Client: The target is the J domain of the chaperone DnaJ from Orientia tsutsugamushi, and the binder is a nanobody.

Target sequence: DYYQVLGVSRTASQEEIKRAYRKLVLKYHPDHNPGDKNAEQKIKNINEAYDILKDEKKRSAYDQLG

Starting design: EVQLVESGGGLVQAGGFLRLSCELRGSFSSYNTMAWFRQAPGKEREFVAGMNHNTHYAEFVKGRFTISRDNAKSTVYLQMSSLKPEDTAIYFCARILSPYMDDAEDFVAYWGRGTQVTVSS

The predicted pose of the binder on its target:
Amino acid sequence: DYYQVLGVSRTASQEEIKRAYRKLVLKYHPDHNPGDKNAEQKIKNINEAYDILKDEKKRSAYDQLG
Amino acid sequence: EVQLVESGGGLVQAGGFLRLSCELRGSFSSYNTMAWFRQAPGKEREFVAGMNHNTHYAEFVKGRFTISRDNAKSTVYLQMSSLKPEDTAIYFCARILSPYMDDAEDFVAYWGRGTQVTVSS
Repeated sequence: DYYQVLGVSRTASQEEIKRAYRKLVLKYHPDHNPGDKNAEQKIKNINEAYDILKDEKKRSAYDQLG
Repeated sequence: EVQLVESGGGLVQAGGFLRLSCELRGSFSSYNTMAWFRQAPGKEREFVAGMNHNTHYAEFVKGRFTISRDNAKSTVYLQMSSLKPEDTAIYFCARILSPYMDDAEDFVAYWGRGTQVTVSS
């Protein structure tokens, strides 16, 4: 669930989604977590969720599947 | 610690060219998301060029600038040509956390100090 990945409500605004994403990438970015495979996996998951939820068209399509 | 050190700015006549350099100092996991921004006096800082897998340029660039990198030297470049007086600004190198160039400034982790480019008419 992409909303759970970003730690936001299903009704979150686009600004709330961007803010949550920014906080997570700052935390888990490999520049700040060198060699940490757990952080590497988290960043992949975070980017996947944001790619869908940042685009209102893709987000709407994702929400219809649920 | 991570530092971005710009160089290569200076005074140049209109129509001229400059190559800006941004040396990445410190421990980096990769160099895949970097950008150049600029700020003219009294104006907001604006995106100029960025690179991830691909290169991306602001519309005002119109093919005059090229972003590139040399991983062996830990350096990102902005090759500037056909310079105009309106290109006069402080140019900043930036390390971007996100692979996306839309809203890139919102995801800057590190800014360089900037290098002054002055284009005389």

How does the design sit on the target?

Consultant: All structures and effects on binding here are computed, and none has been tested experimentally. Numbering is sequential along each chain, not an antibody scheme.

CDR3 makes most of the contacts. Its L97, S98, P99, Y100 and F107 lie against the target's helices, while D102, D103 and D106 form salt bridges with target lysines. At the target's loop, D31 pairs with the nanobody's R95 and hydrogen-bonds to S29 of CDR1, and H32 hydrogen-bonds to the nanobody's Y110. Each mutant is compared with the incumbent, the best design up to that point.

Client: In CDR3, F107 rests against the target's K18, Y21 and R22. What does F107E do?

Consultant: It is expected to reduce affinity, so the starting design stays. The glutamate cannot be placed reliably. An acid might seem suited to lysine and arginine, but the ring probably serves to cover their hydrocarbon stems and Y21.

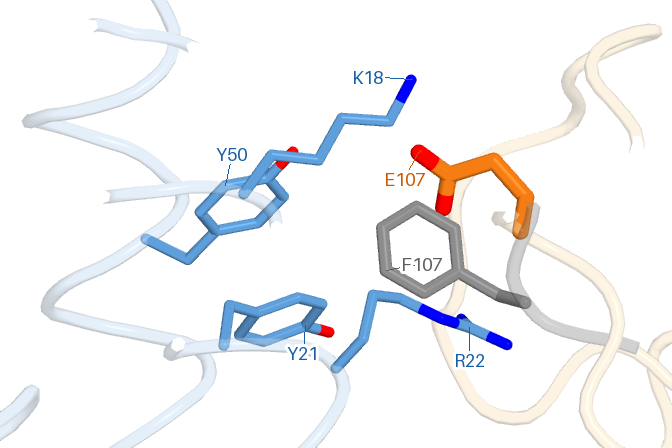
F107E beside target K18, Y21, R22 and Y50, with the old side chain gray, the new one orange and target residues blue. Only one of the repeated predictions is pictured each time, with dashes for its possible hydrogen bonds; the discussion ignores those that don't recur across predictions.

Client: Y100, also in CDR3, contacts the target's Y50, D51 and K54, and hydrogen-bonds to D51 and the N47 backbone. How about Y100R?

Consultant: The mutant is about as likely to bind, by the model, and is not kept. Its pose is uncertain, so I can't say whether arginine pairs with D51 or what makes up for the ring.

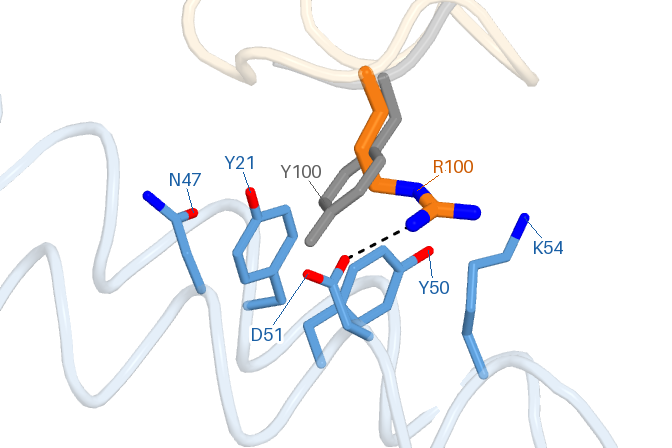
Y100R with target Y21, N47, Y50, D51 and K54.

Client: D102 in CDR3 has a salt bridge to the target's K54. What about D102E?

Consultant: Affinity is expected to stay much the same, and D102 remains. Glutamate forms the same bridge, perhaps because a flexible lysine can meet an acid of either length.

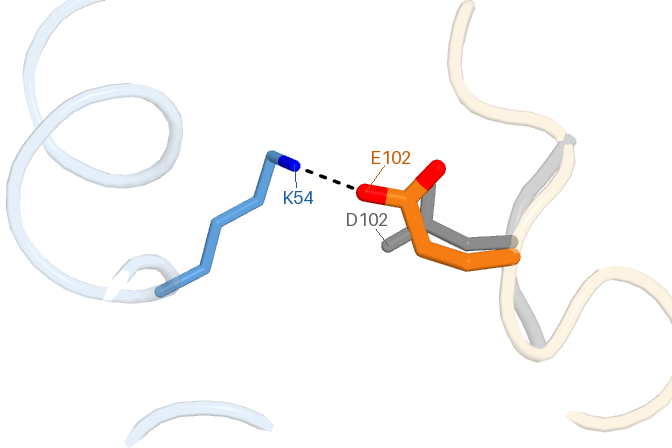
D102E with target K54.

Client: Over in CDR1, F28 only grazes the target's D31. What happens with F28L?

Consultant: The mutation is computed to be roughly neutral and is set aside. There is no dependable pose for the leucine, but the ring had little target contact to lose.

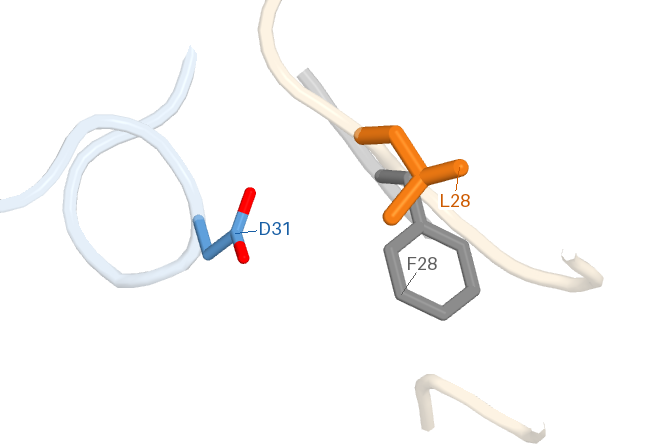
F28L with target D31.

Client: Take Y100F, at the tyrosine that lies against target Y50, D51 and K54 and bonds to N47 and D51.

Consultant: This mutant is expected to be a stronger binder and becomes the incumbent. Phenylalanine keeps the packing against Y50, D51 and K54 without either hydrogen bond. Elsewhere, the nanobody's Y110 loses its bond to H32. Burying a hydroxyl means stripping away its water, and these bonds may not have repaid that cost. The neutral prediction for arginine also suggests that tyrosine is not essential here.

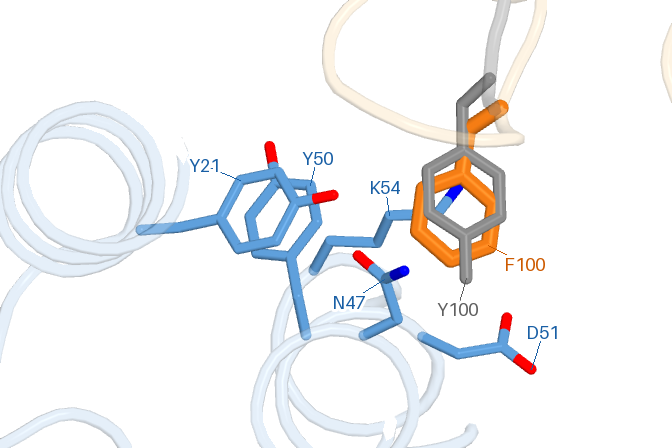
Y100F with target Y21, N47, Y50, D51 and K54.

Client: In this incumbent, F107 touches the target's Y50 as well as K18, Y21 and R22. How does F107E fare here?

Consultant: It is far less likely to bind, by the model, and F107 stays. Again no trustworthy pose emerges. The results in both backgrounds suggest that this patch needs a broad nonpolar surface, which a carboxylate cannot supply.

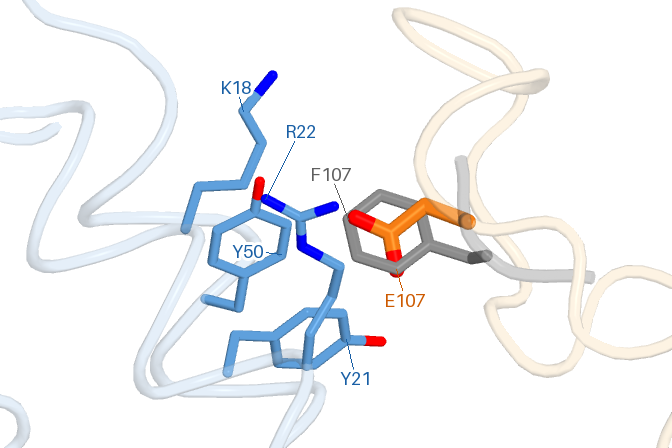
F107E with target K18, Y21, R22 and Y50.

Client: L97 in CDR3 sits against the target's V25, L26 and H29. What does L97Y give?

Consultant: The mutation is expected to enhance affinity, and it joins Y100F in the incumbent. Tyrosine keeps leucine's contacts and extends to the loop residues D31 and H32, touching and hydrogen-bonding to both. It probably suits a site that runs from a nonpolar helix surface to a polar loop. The nanobody's F100 also gains contact with Y21, and its D103 gains a hydrogen bond to Y50.

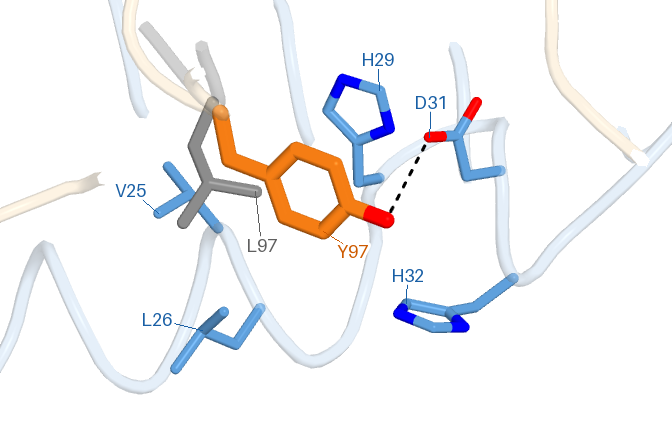
L97Y with target V25, L26, H29, D31 and H32.

Client: D106 in CDR3 bridges to the target's K18, and its backbone bonds to R22. And D106E?

Consultant: No real change in affinity is expected, so D106 is retained. The backbone bond survives, while the K18 bridge and the bond from the nanobody's D103 to Y50 disappear. That bridge may be worth little, as is common for salt bridges exposed to water.

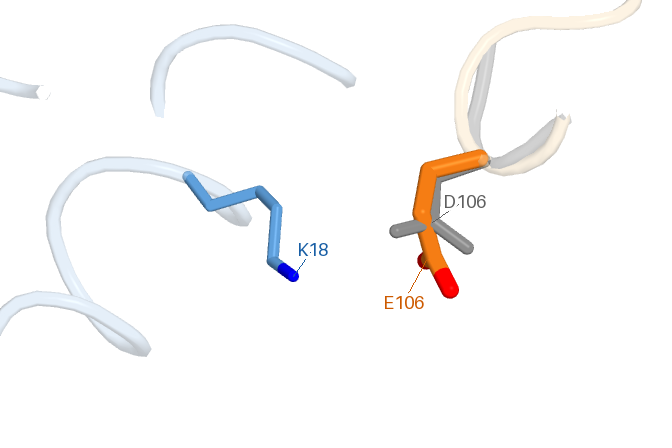
D106E with target K18.

Client: Y110, near the end of CDR3, now just brushes the target's D31 and H32. What about Y110P?

Consultant: That is computed to be unfavorable and is dropped. Proline makes no lasting contact with the target, and the nanobody's Y97 loses its packing against D31 and H32, along with its bond to H32. Y110 may help hold CDR3 in shape.

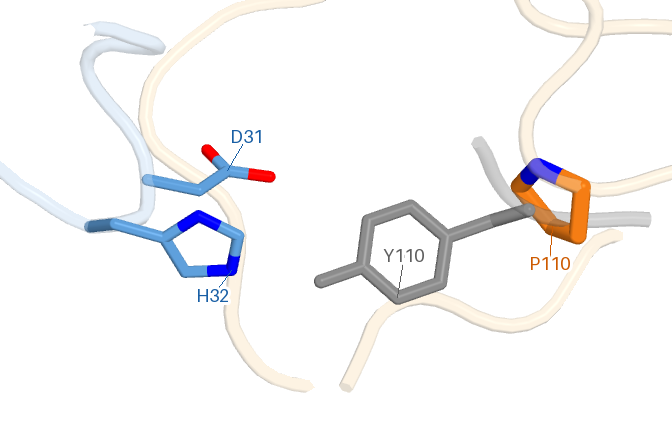
Y110P with target D31 and H32.

Client: With Y97 in place, D102 still pairs with the target's K54. How does D102E compare?

Consultant: The mutant is expected to be neither stronger nor weaker, and the incumbent stands. The bridge persists, so the extra methylene seems to add nothing.

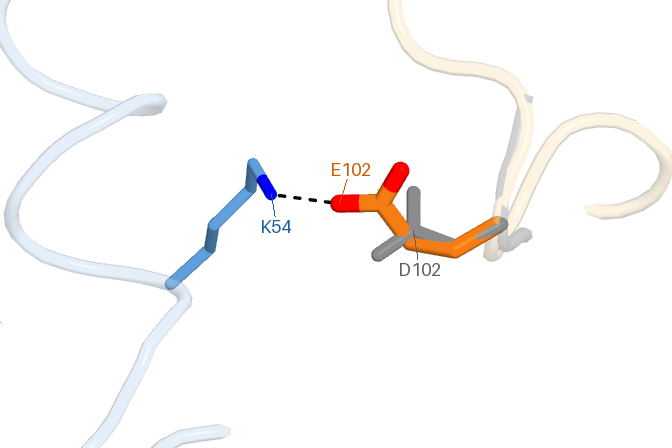
D102E with target K54.

Client: D103 in CDR3 lies against the target's K18, forms a salt bridge with it and hydrogen-bonds to Y50. What does D103Y do?

Consultant: A weaker binder is expected, so it is not adopted. Tyrosine makes only glancing contact with K18, and both the bridge and the Y50 bond are gone. The bulky ring apparently offers nothing in their place.

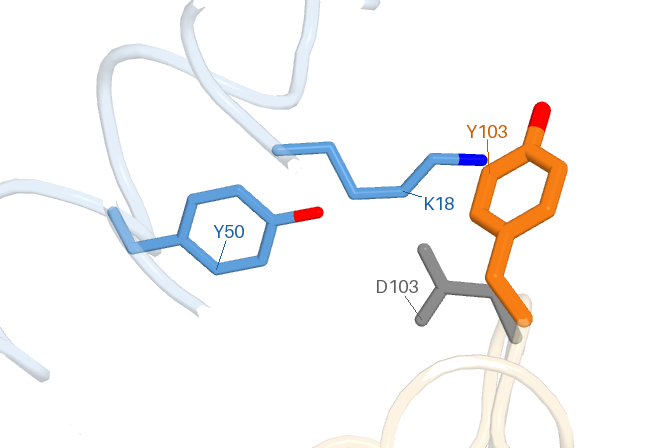
D103Y with target K18 and Y50.

Client: Consider Y110L, at the tyrosine that lightly touches target D31 and H32.

Consultant: It is expected to reduce affinity sharply, and Y110 stays. Leucine has no persistent target contact, and the nanobody's D103 loses its bond to Y50. Those changes don't explain so large an effect. Together with the proline result, it suggests that the tyrosine supports the binding loop, since leucine lacks proline's backbone restrictions and is still penalized.

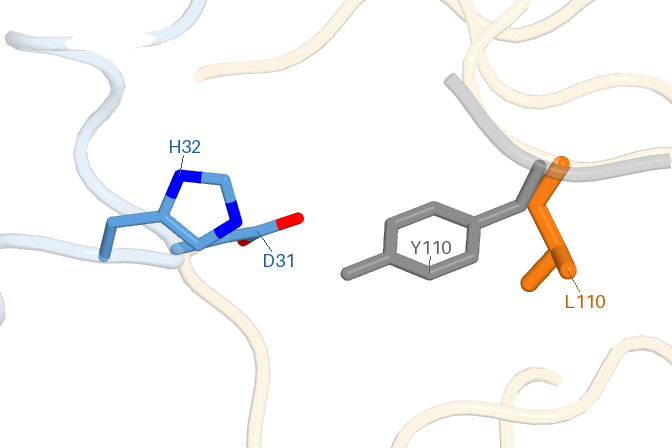
Y110L with target D31 and H32.

Client: Y97 spans the target's V25, L26, H29, D31 and H32, bonding to the last two. What about Y97S?

Consultant: By the model, this mutant is less likely to bind, so Y97 is kept. Serine touches only V25 and H29. The nanobody's V2 picks up contact with D31, while its D103 loses the Y50 bond. A hydroxyl alone seems insufficient: it probably needs the ring to cover the helix and carry it to the loop.

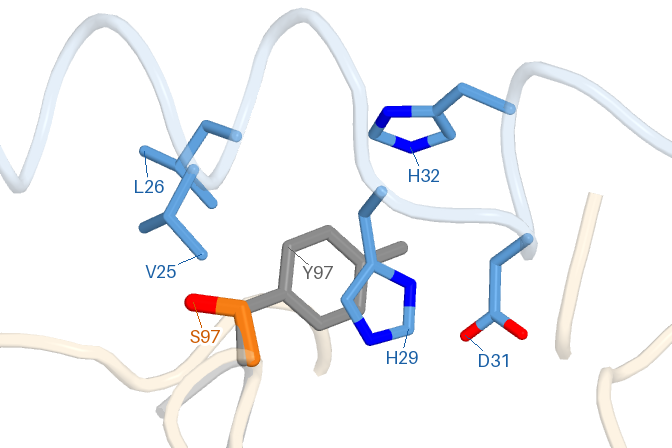
Y97S with target V25, L26, H29, D31 and H32.

Client: D103 has its contact and salt bridge with target K18 and its bond to Y50. How does D103Q fare?

Consultant: It is computed to be favorable and enters the incumbent. Glutamine gives up K18 but keeps the hydrogen bond to Y50 and also lies against that ring. Both replacements here lose the salt bridge, so engaging Y50 is probably what separates glutamine from tyrosine. A neutral amide may also ease the crowding of negative charge around the nanobody's D102 and D106.

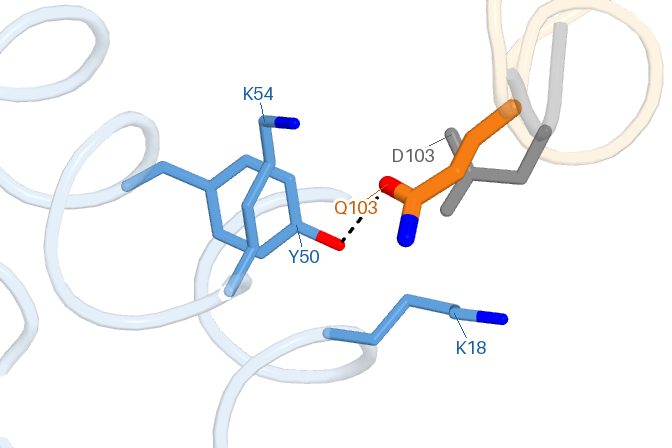
D103Q with target K18, Y50 and K54.

Client: N54 in the nanobody's CDR2 has no sustained contact with the target. What does N54G do?

Consultant: It leaves the mutant about equally likely to bind, by the model, and is not carried forward. Glycine makes no regular contact either, as fits a position outside the interface.

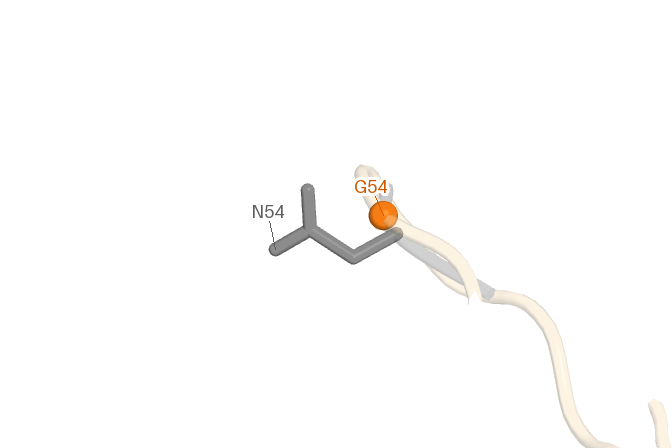
N54G, with no target residue close enough to be drawn.

Client: Next to the new Q103, D102 still bridges to the target's K54. What about D102E in this setting?

Consultant: Once more it is computed to be about neutral, and D102 stays. Glutamate keeps the bridge, so either acid appears to serve.

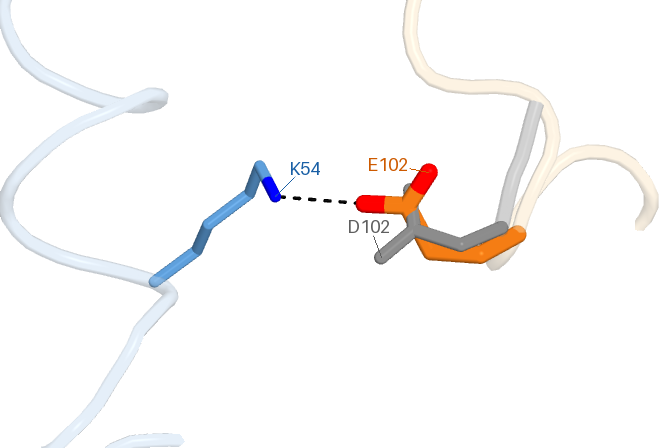
D102E with target K54.

Client: Which design comes out best overall?

Consultant: The one carrying L97Y/Y100F/D103Q. It is expected to be a much stronger binder than the start, and its interface is predicted with confidence.

Final design: EVQLVESGGGLVQAGGFLRLSCELRGSFSSYNTMAWFRQAPGKEREFVAGMNHNTHYAEFVKGRFTISRDNAKSTVYLQMSSLKPEDTAIYFCARIYSPFMDQAEDFVAYWGRGTQVTVSS

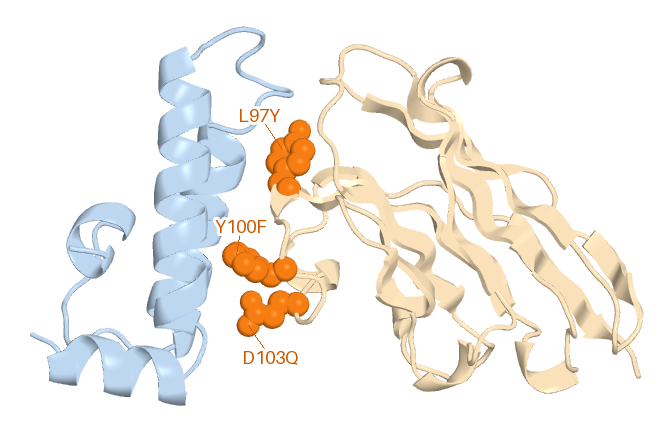
The whole final complex, with the target pale blue, the binder pale orange and the side chains that differ from the start as orange spheres.

Client: So what does this target want from a binder?

Consultant: The predictions favor aromatic side chains in CDR3. Tyrosine at 97 covers the target's V25, L26 and H29 and bonds to D31 and H32. Phenylalanine at 100 lies against Y21, N47, Y50, D51 and K54, and phenylalanine at 107 covers K18, Y21, R22 and Y50. Position 103 does best with glutamine, which engages Y50, and tyrosine is preferred at 110 despite its slight contact.

Either acid is tolerated at 102 and 106. The nanobody's S29 and R95 hold the target's D31, and S98 and P99 meet Y21 and N47, but these positions are never varied, so their preferences are unknown.

The predictions argue against glutamate at 107, serine at 97, tyrosine at 103, and proline or leucine at 110. Although the target presents several positive charges, close packing with well-placed hydrogen bonds appears to be favored over adding acids to match them.